Side-chain substitutions in a minibinder against an ASCH domain protein

The target was an ASCH domain-containing protein from Bacillota.

Target sequence: MEHFMRLFEEPFELIRSKKKIIEIRLNDEKRQKVKIGDTIIFSKLPDCEERLKVKVLGLLQYYTFEQLYEDIPFSHFGCEGKSMEWMLEKTYEIYTKKQEEKYGALGIRIEVID

Starting minibinder: SVLEEANKMSDKEIKKLVKKLLRNGQNILDSDDLGEEKKAILKKLMKKLKKESSIKEKRIVSAKIIEFIRKYAL

Computed backbone of the complex, before any changes:
Amino acid sequence: MEHFMRLFEEPFELIRSKKKIIEIRLNDEKRQKVKIGDTIIFSKLPDCEERLKVKVLGLLQYYTFEQLYEDIPFSHFGCEGKSMEWMLEKTYEIYTKKQEEKYGALGIRIEVID
Amino acid sequence: SVLEEANKMSDKEIKKLVKKLLRNGQNILDSDDLGEEKKAILKKLMKKLKKESSIKEKRIVSAKIIEFIRKYAL
């Protein structure tokens, strides 16, 4: 199954260069449809003129984003050298604590197909 | 600054930039990569850009949208 998602430039380029191998998302209803072996097509924000295709290799579910960040080296997210404080601040710029409580956090392990 | 760069552009270039920013802003609004509070700010700026007939105001609002996008592009 193919899934379509968008990424800003920095995470997009980190995935393309294989420096980022785990994408971080809220485990909302849309993400719950992603299965191991599925394909994700990322479009590069803001113009969406470039696309990147990846294969889903793993799904890592946690109750909170902090638990996800405690369990996995930040280099796998493309965030080498960042602090836990920085990671959480950036996460909560996108998601609320209420959304985190309702859905939990998801790490999507990926491999660039082409 | 972004406004200084926008002020150096021709009127034709600004009109082209406005179309691009409205398209790009909509792609961001349609994404799951920006929180709802920040989406509301972007939506308000885009609505203002659509309404402006003044090329001077188009330059100002365009600069604000560019700065907004640069600040939150992670």
């Amino acid at each position: 199954m193919e899934h379509f998602m968008r990424l800003f430039e920095e995470p997009f380029e980190l995935i393309r260069s294989k420096k980022k191998i785990i994408e971080i998302r809220l485990n909302d209803e849309k993400r719950q449809k992603v299965k191991i072996g599925d394909t994700i097509i990322f479009s590069k924000l803001p113009d969406c003129e470039e696309r990147l295709k990846v294969k889903v290799l793993g799904l890592l579910q946690y109750y909170t984003f902090e638990q996800l960040y405690e369990d996995i080296p930040f280099s796998h997210f493309g965030c080498e050298g960042k602090s836990m404080e920085w990671m959480l601040e950036k996460t909560y710029e996108i998601y609320t604590k209420k959304q985190e409580e309702k859905y939990g956090a998801l790490g999507i392990r990926i491999e660039v197909i082409d | 600054s972004v406004l200084e760069e926008a002020n150096k552009m021709s009127d034709k270039e600004i009109k082209k930039l406005v179309k691009k920013l409205l398209r790009n802003g909509q792609n961001i609004l349609d994404s799951d990569d920006l929180g709802e509070e920040k989406k509301a700010i972007l939506k308000k700026l885009m609505k203002k850009l659509k309404k402006e007939s003044s090329i001077k105001e188009k330059r100002i609002v365009s600069a604000k949208i560019i700065e907004f996008i640069r600040k939150y592009a992670l």

All structures and changes in binding described here were predicted by computer, and none was measured in the lab.

The first mutant made two substitutions, Asn27→Val and Ala73→Ile, in the starting binder, which served as the reference (the best design so far). Asn27, on the binder's second helix, had hydrogen-bonded to the backbone of target Pro46 and Asp47 and rested against Cys48, while Ala73, in the binder's tail, touched target Phe8. The pair was expected to hurt binding badly. The mutant could not be placed reliably on the target. Valine's side chain cannot form hydrogen bonds, a plausible cause, though either substitution could have been responsible.

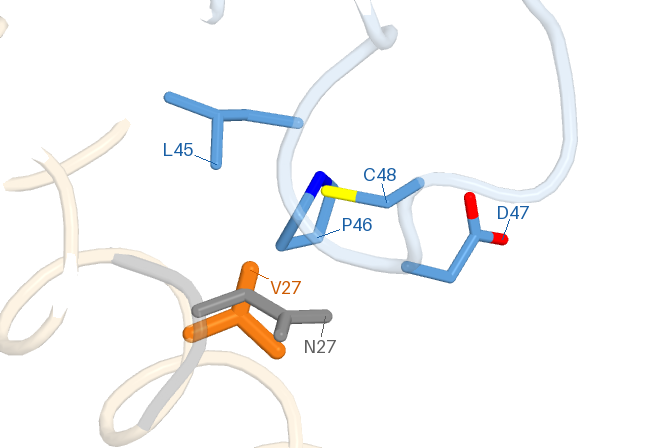
Asn27→Val near target Pro46, Asp47 and Cys48, with the old side chain in gray, the new one in orange and target residues in blue. Here and below, any dashes link polar atoms that lie close in one sampled model; the text follows the consensus of the predictions, so the two can differ.

Ile28→Ala shortened the next residue along the helix, which had lain against target Phe8 and Pro46. This was predicted to hurt, and no dependable binding geometry emerged. A lone methyl group probably covered too little of those two nonpolar rings.

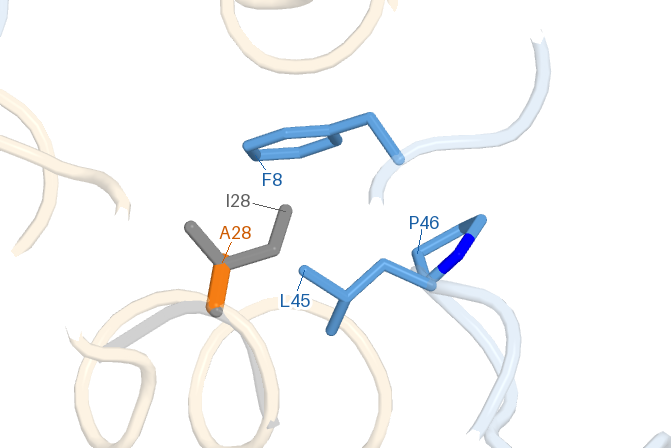
Ile28→Ala beside target Phe8, Leu45 and Pro46.

Gly35→Met added a side chain in the loop after the second helix, where glycine had only grazed target Glu93 and Ile94. Binding was expected to suffer. The mutant's placement was uncertain, but the loop may have needed glycine's flexibility or lacked room for methionine.

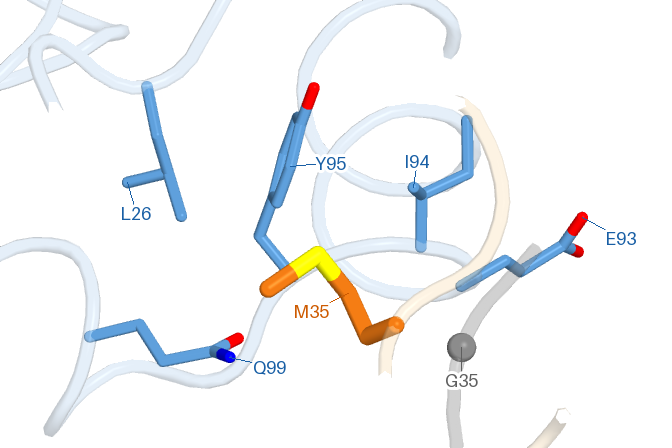
Gly35→Met near target Glu93, Ile94 and Tyr95.

Ser31→Phe put an aromatic ring at the end of the second helix, where serine had sat against target Arg6. The prediction was that it would hurt. There was no trustworthy complex to inspect, although crowding by the much larger side chain seemed a reasonable explanation.

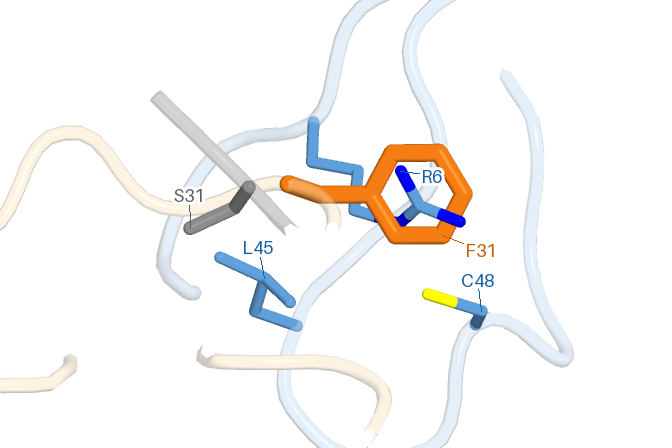
Ser31→Phe, overlaid on the reference pose, with target Arg6, Leu45 and Cys48.

Asn24→Leu and Asp30→Gln came together on the second helix. Asn24 had leaned on target Pro46 and Asp47, and Asp30 had hydrogen-bonded through its backbone to target Arg6. The combination was expected to hurt, and it left the binder's position unresolved. Losing a polar group beside Asp47 or a negative charge near Arg6 might have mattered, but the effects could not be separated.

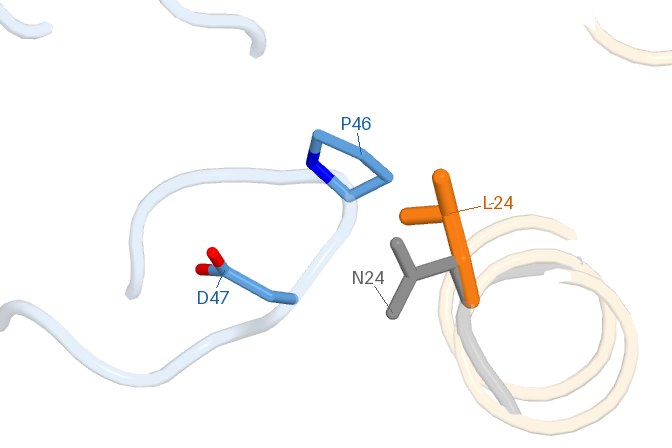
Asn24→Leu, overlaid on the reference pose, with target Pro46 and Asp47.

Asn27→Ile changed only the residue that bonded to the backbone of target Pro46 and Asp47. The predicted harm to binding was large. No reliable arrangement was found, but the result suggested that this target loop needed a hydrogen-bonding partner, which neither isoleucine nor valine could supply.

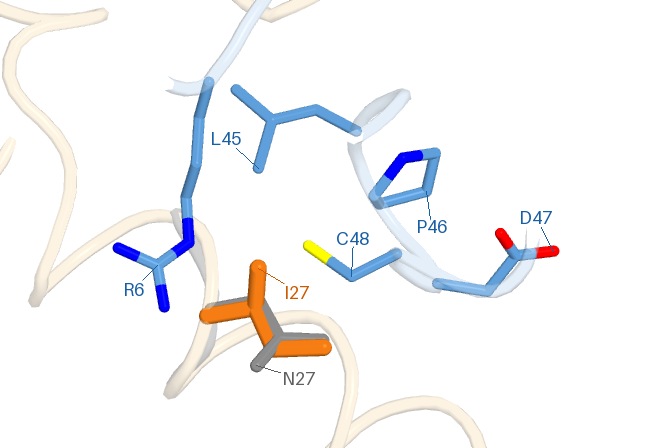
Asn27→Ile, overlaid on the reference pose, with target Arg6, Pro46, Asp47 and Cys48.

Ile28→Trp and Leu34→Tyr introduced two aromatic residues. Ile28 had covered target Phe8 and Pro46, while Leu34, in the binder's loop, only brushed target Ile94. Together they were expected to hurt. The new contacts were uncertain, and either ring may have been too bulky for its place.

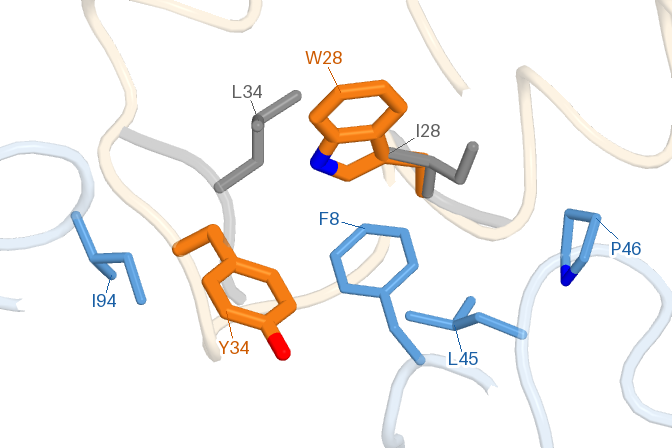
Ile28→Trp and Leu34→Tyr, overlaid on the reference pose, with target Phe8, Pro46 and Ile94.

Another mutant paired Asn24→Ser, beside target Pro46 and Asp47, with Asp32→Tyr, at a loop residue that had formed salt bridges with target Lys30 and Arg31. It was predicted to hurt binding and gave no clear docking geometry. Removing an acid from a positively charged patch was a likely cost, although the shorter residue at position 24 could also have contributed.

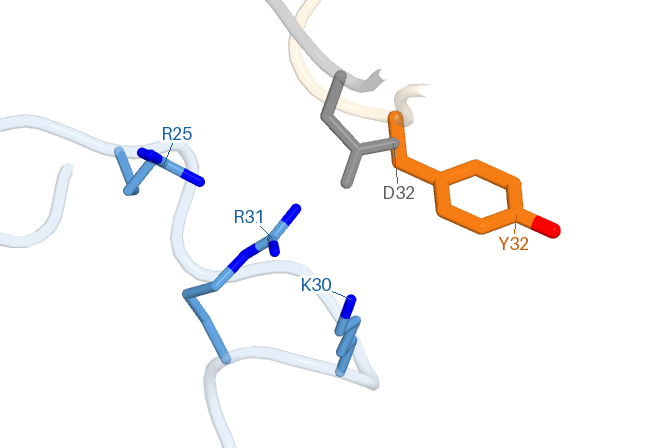
Asp32→Tyr near target Arg25, Lys30 and Arg31.

Asn27→Trp replaced the amide bonded to target Pro46 and Asp47, and Leu74→Lys changed the binder's terminal residue, which had touched target Lys90. This pair was expected to hurt severely. The complex could not be modelled with confidence. Repulsion between the lysines was possible, but all three mutants lacking Asn27 had fared very poorly, which pointed to its lost hydrogen bonds.

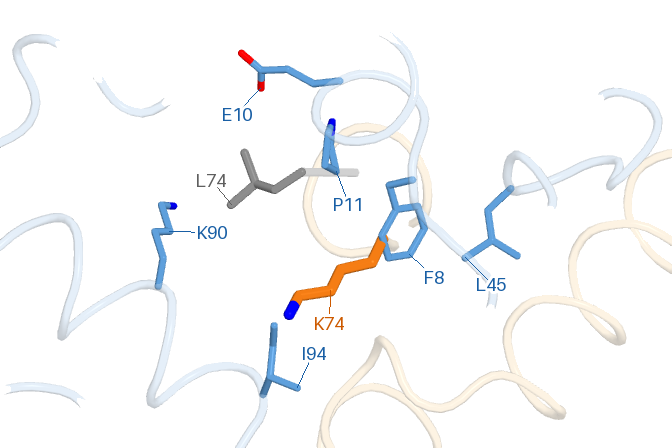
Leu74→Lys, overlaid on the reference pose, with target Phe8, Glu10 and Lys90.

Asp33→Gln lengthened and neutralized a loop residue that had contacted target Phe8 and Leu45 and formed a salt bridge with Arg25. It was expected to help greatly, and this mutant became the reference. Gln33 kept both nonpolar contacts, while binder Asp32 took over the bridge to Arg25, leaving target Lys30 and approaching the like-charged Asp28. The backbone hydrogen bond to target Arg6 passed from binder Asp30 to Asn27, which lost its bond to target Asp47. A longer, neutral side chain probably suited the partly nonpolar site better than a short acid, whose charge is costly to shield from water.

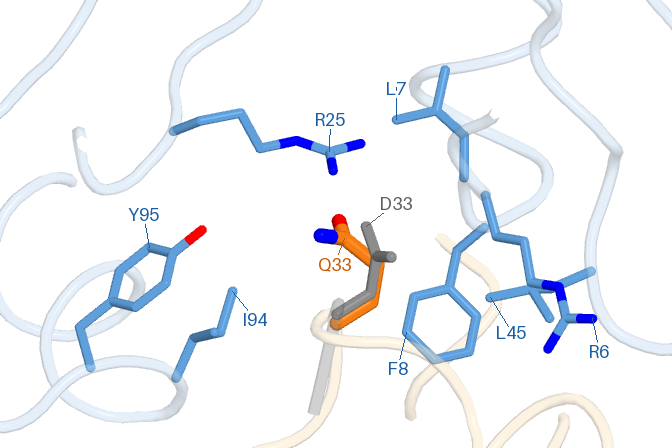
Asp33→Gln among target Phe8, Arg25, Leu45 and Tyr95.

On this new reference, Ile28→His altered the residue lying against target Phe8 and Pro46. The change was predicted to hurt a great deal. Histidine kept both neighbors and reached Leu45 too, but binder Asn27 lost its bond to target Arg6, and binder Asp32 switched from target Arg25 back to Lys30. Taken with the alanine and tryptophan mutants, this suggested that the patch preferred a medium-sized aliphatic side chain.

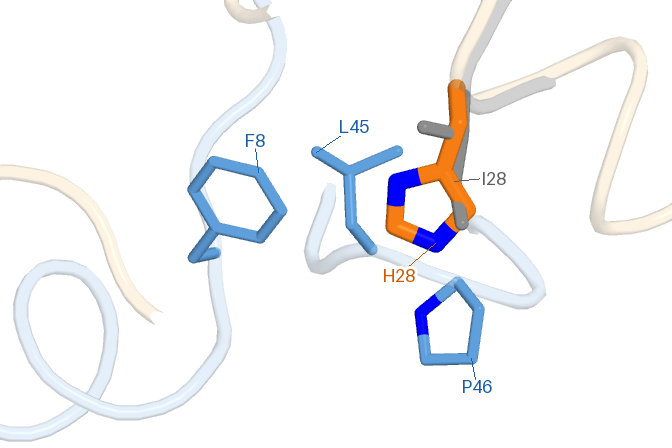
Ile28→His beside target Phe8, Leu45 and Pro46.

Ser31→Ala removed a hydroxyl next to target Arg6. Little change in binding was expected, and serine stayed. Alanine touched target Arg6 and Leu45, and binder Asp30 gained a salt bridge to Arg6, while Asp32 lost its bridges to target Arg25 and Arg31. Gains and losses may have cancelled, and small size seemed more important here than the hydroxyl.

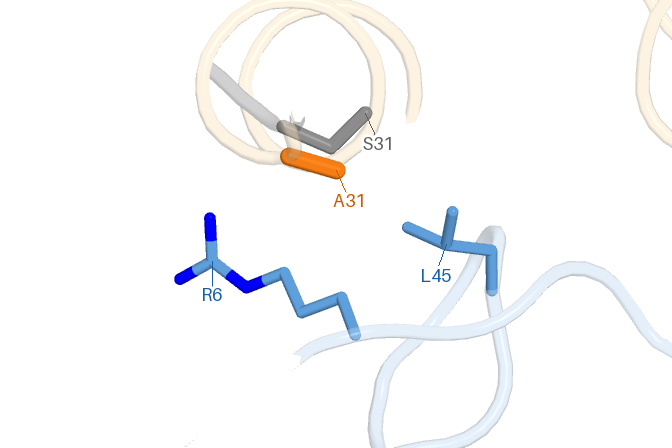
Ser31→Ala with target Arg6 and Leu45.

Ala73→Leu enlarged the tail residue that rested on target Phe8. It was expected neither to help nor to hurt, and was not kept. Leucine left Phe8 and only skimmed target Glu9, suggesting that the original contact contributed little.

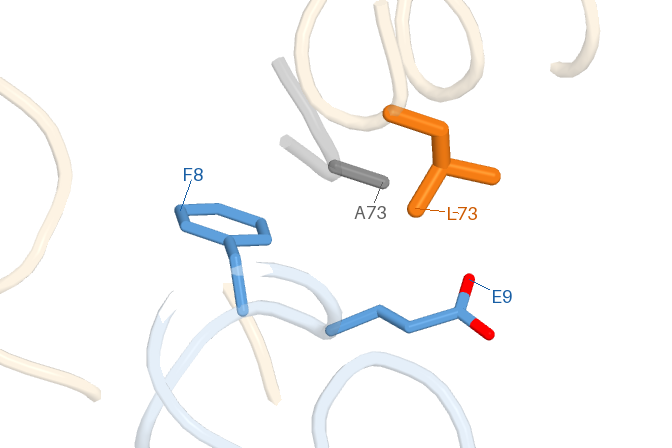
Ala73→Leu near target Phe8 and Glu9.

Ala73→Met placed a more flexible chain at the same spot by target Phe8. Predicted binding stayed about level, so alanine remained. Methionine settled against target Pro46, and binder Gln33 picked up a contact with target Arg6. The tail could apparently rearrange around larger residues without much gain or cost.

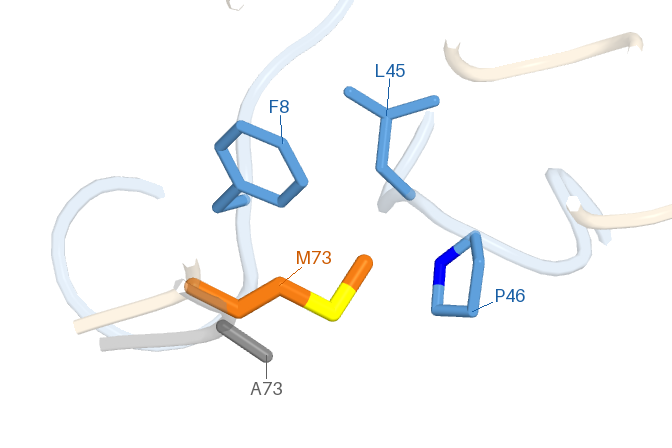
Ala73→Met near target Phe8, Leu45 and Pro46.

Leu74→Gln changed the terminal residue, which in this reference made only glancing contact with target Phe8, Glu9 and Glu10. The substitution was expected to help and was carried forward. Glutamine lightly touched the same residues plus Pro11, and elsewhere binder Arg23 gained a salt bridge to target Glu49. A polar residue may have suited this acidic edge, though the local contacts did not clearly explain the gain.

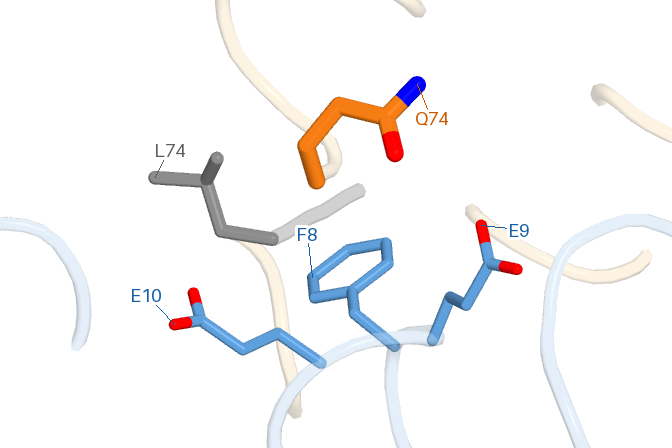
Leu74→Gln beside target Phe8, Glu9 and Glu10.

Gln33→Arg and Lys38→Arg were made together. Gln33 had lain against target Phe8 and Leu45, and Lys38, on the binder's third helix, had formed a salt bridge with target Glu93. The pair was predicted to help, and both entered the reference. Arg33 kept its predecessor's contacts, reached target Arg25 and Ile94, and hydrogen-bonded to Tyr95. Arg38 retained the salt bridge and also packed against Glu93. Longer reach may have outweighed the repulsion between binder Arg33 and target Arg25, but neither substitution could be credited alone.

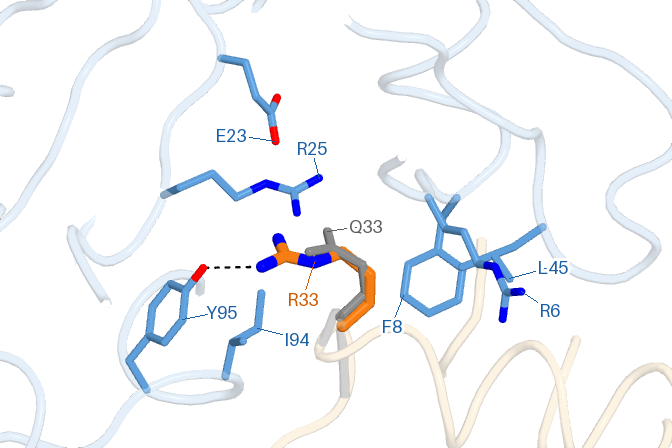
Gln33→Arg among target Phe8, Arg25, Leu45, Ile94 and Tyr95.

Asp30→Tyr changed a helix residue that by now scarcely met target Arg6. It was expected to make no real difference, and the reference stood. Tyr30 hydrogen-bonded to Arg6 through its backbone, so the side chain itself probably mattered little.

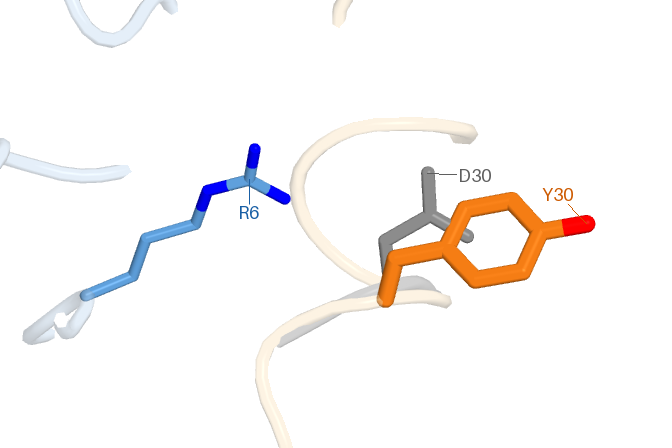
Asp30→Tyr next to target Arg6.

Arg33→Tyr replaced the loop residue that touched target Phe8, Arg25, Leu45 and Ile94 and bonded to Tyr95. Binding was expected to suffer heavily. Tyrosine kept Phe8 and Arg25 and found a hydrogen bond to target Glu23, but gave up Leu45, Ile94 and Tyr95. The backbone bond between binder Gly35 and target Glu93 also disappeared. A rigid ring probably could not follow this site as flexible glutamine and arginine had.

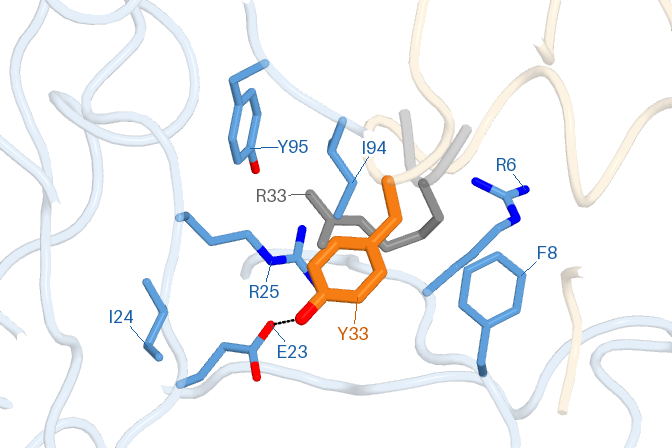
Arg33→Tyr among target Phe8, Glu23, Arg25, Ile94 and Tyr95.

The best design overall carried Asp33→Arg, Lys38→Arg and Leu74→Gln. It was predicted to bind far better than the start, and its interface was modelled with confidence.

Final sequence: SVLEEANKMSDKEIKKLVKKLLRNGQNILDSDRLGEERKAILKKLMKKLKKESSIKEKRIVSAKIIEFIRKYAQ

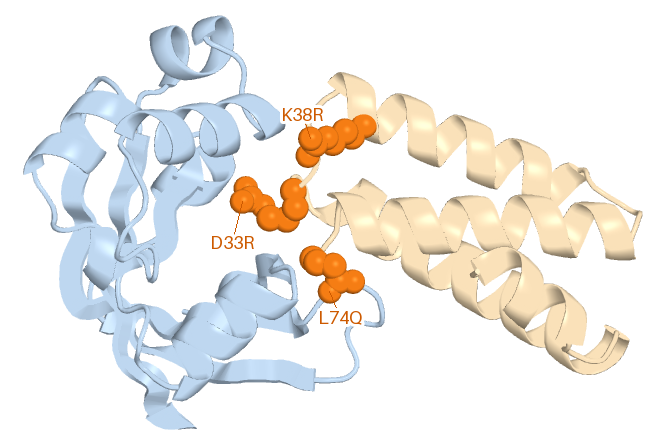
The whole final complex, with the target in pale blue, the binder in pale orange and the side chains that differ from the start as orange spheres.

Against this target, the predictions favored an interface carried by the binder's second helix and the loop after it. On the helix, they preferred asparagine at 27 to bond with the backbone of target Pro46, isoleucine at 28 to cover target Phe8 and Pro46, and a small residue at 31 beside target Arg6. In the loop, they favored glycine at 35 and a long, flexible side chain with a polar tip at 33, lying across target Phe8 and Leu45. Glutamine was preferred to leucine at 74. Asn24, an acid at 32 facing target Arg25 and Arg31, and arginine at 38 facing target Glu93 also belonged to the best design, though these positions were changed only in pairs.

Single substitutions at binder positions 30 and 73 made little predicted difference. The changes to avoid, by these predictions, were a hydrophobic residue at 27, a tiny or aromatic one at 28, added bulk at 31 or 35, and a short acid or rigid ring at 33.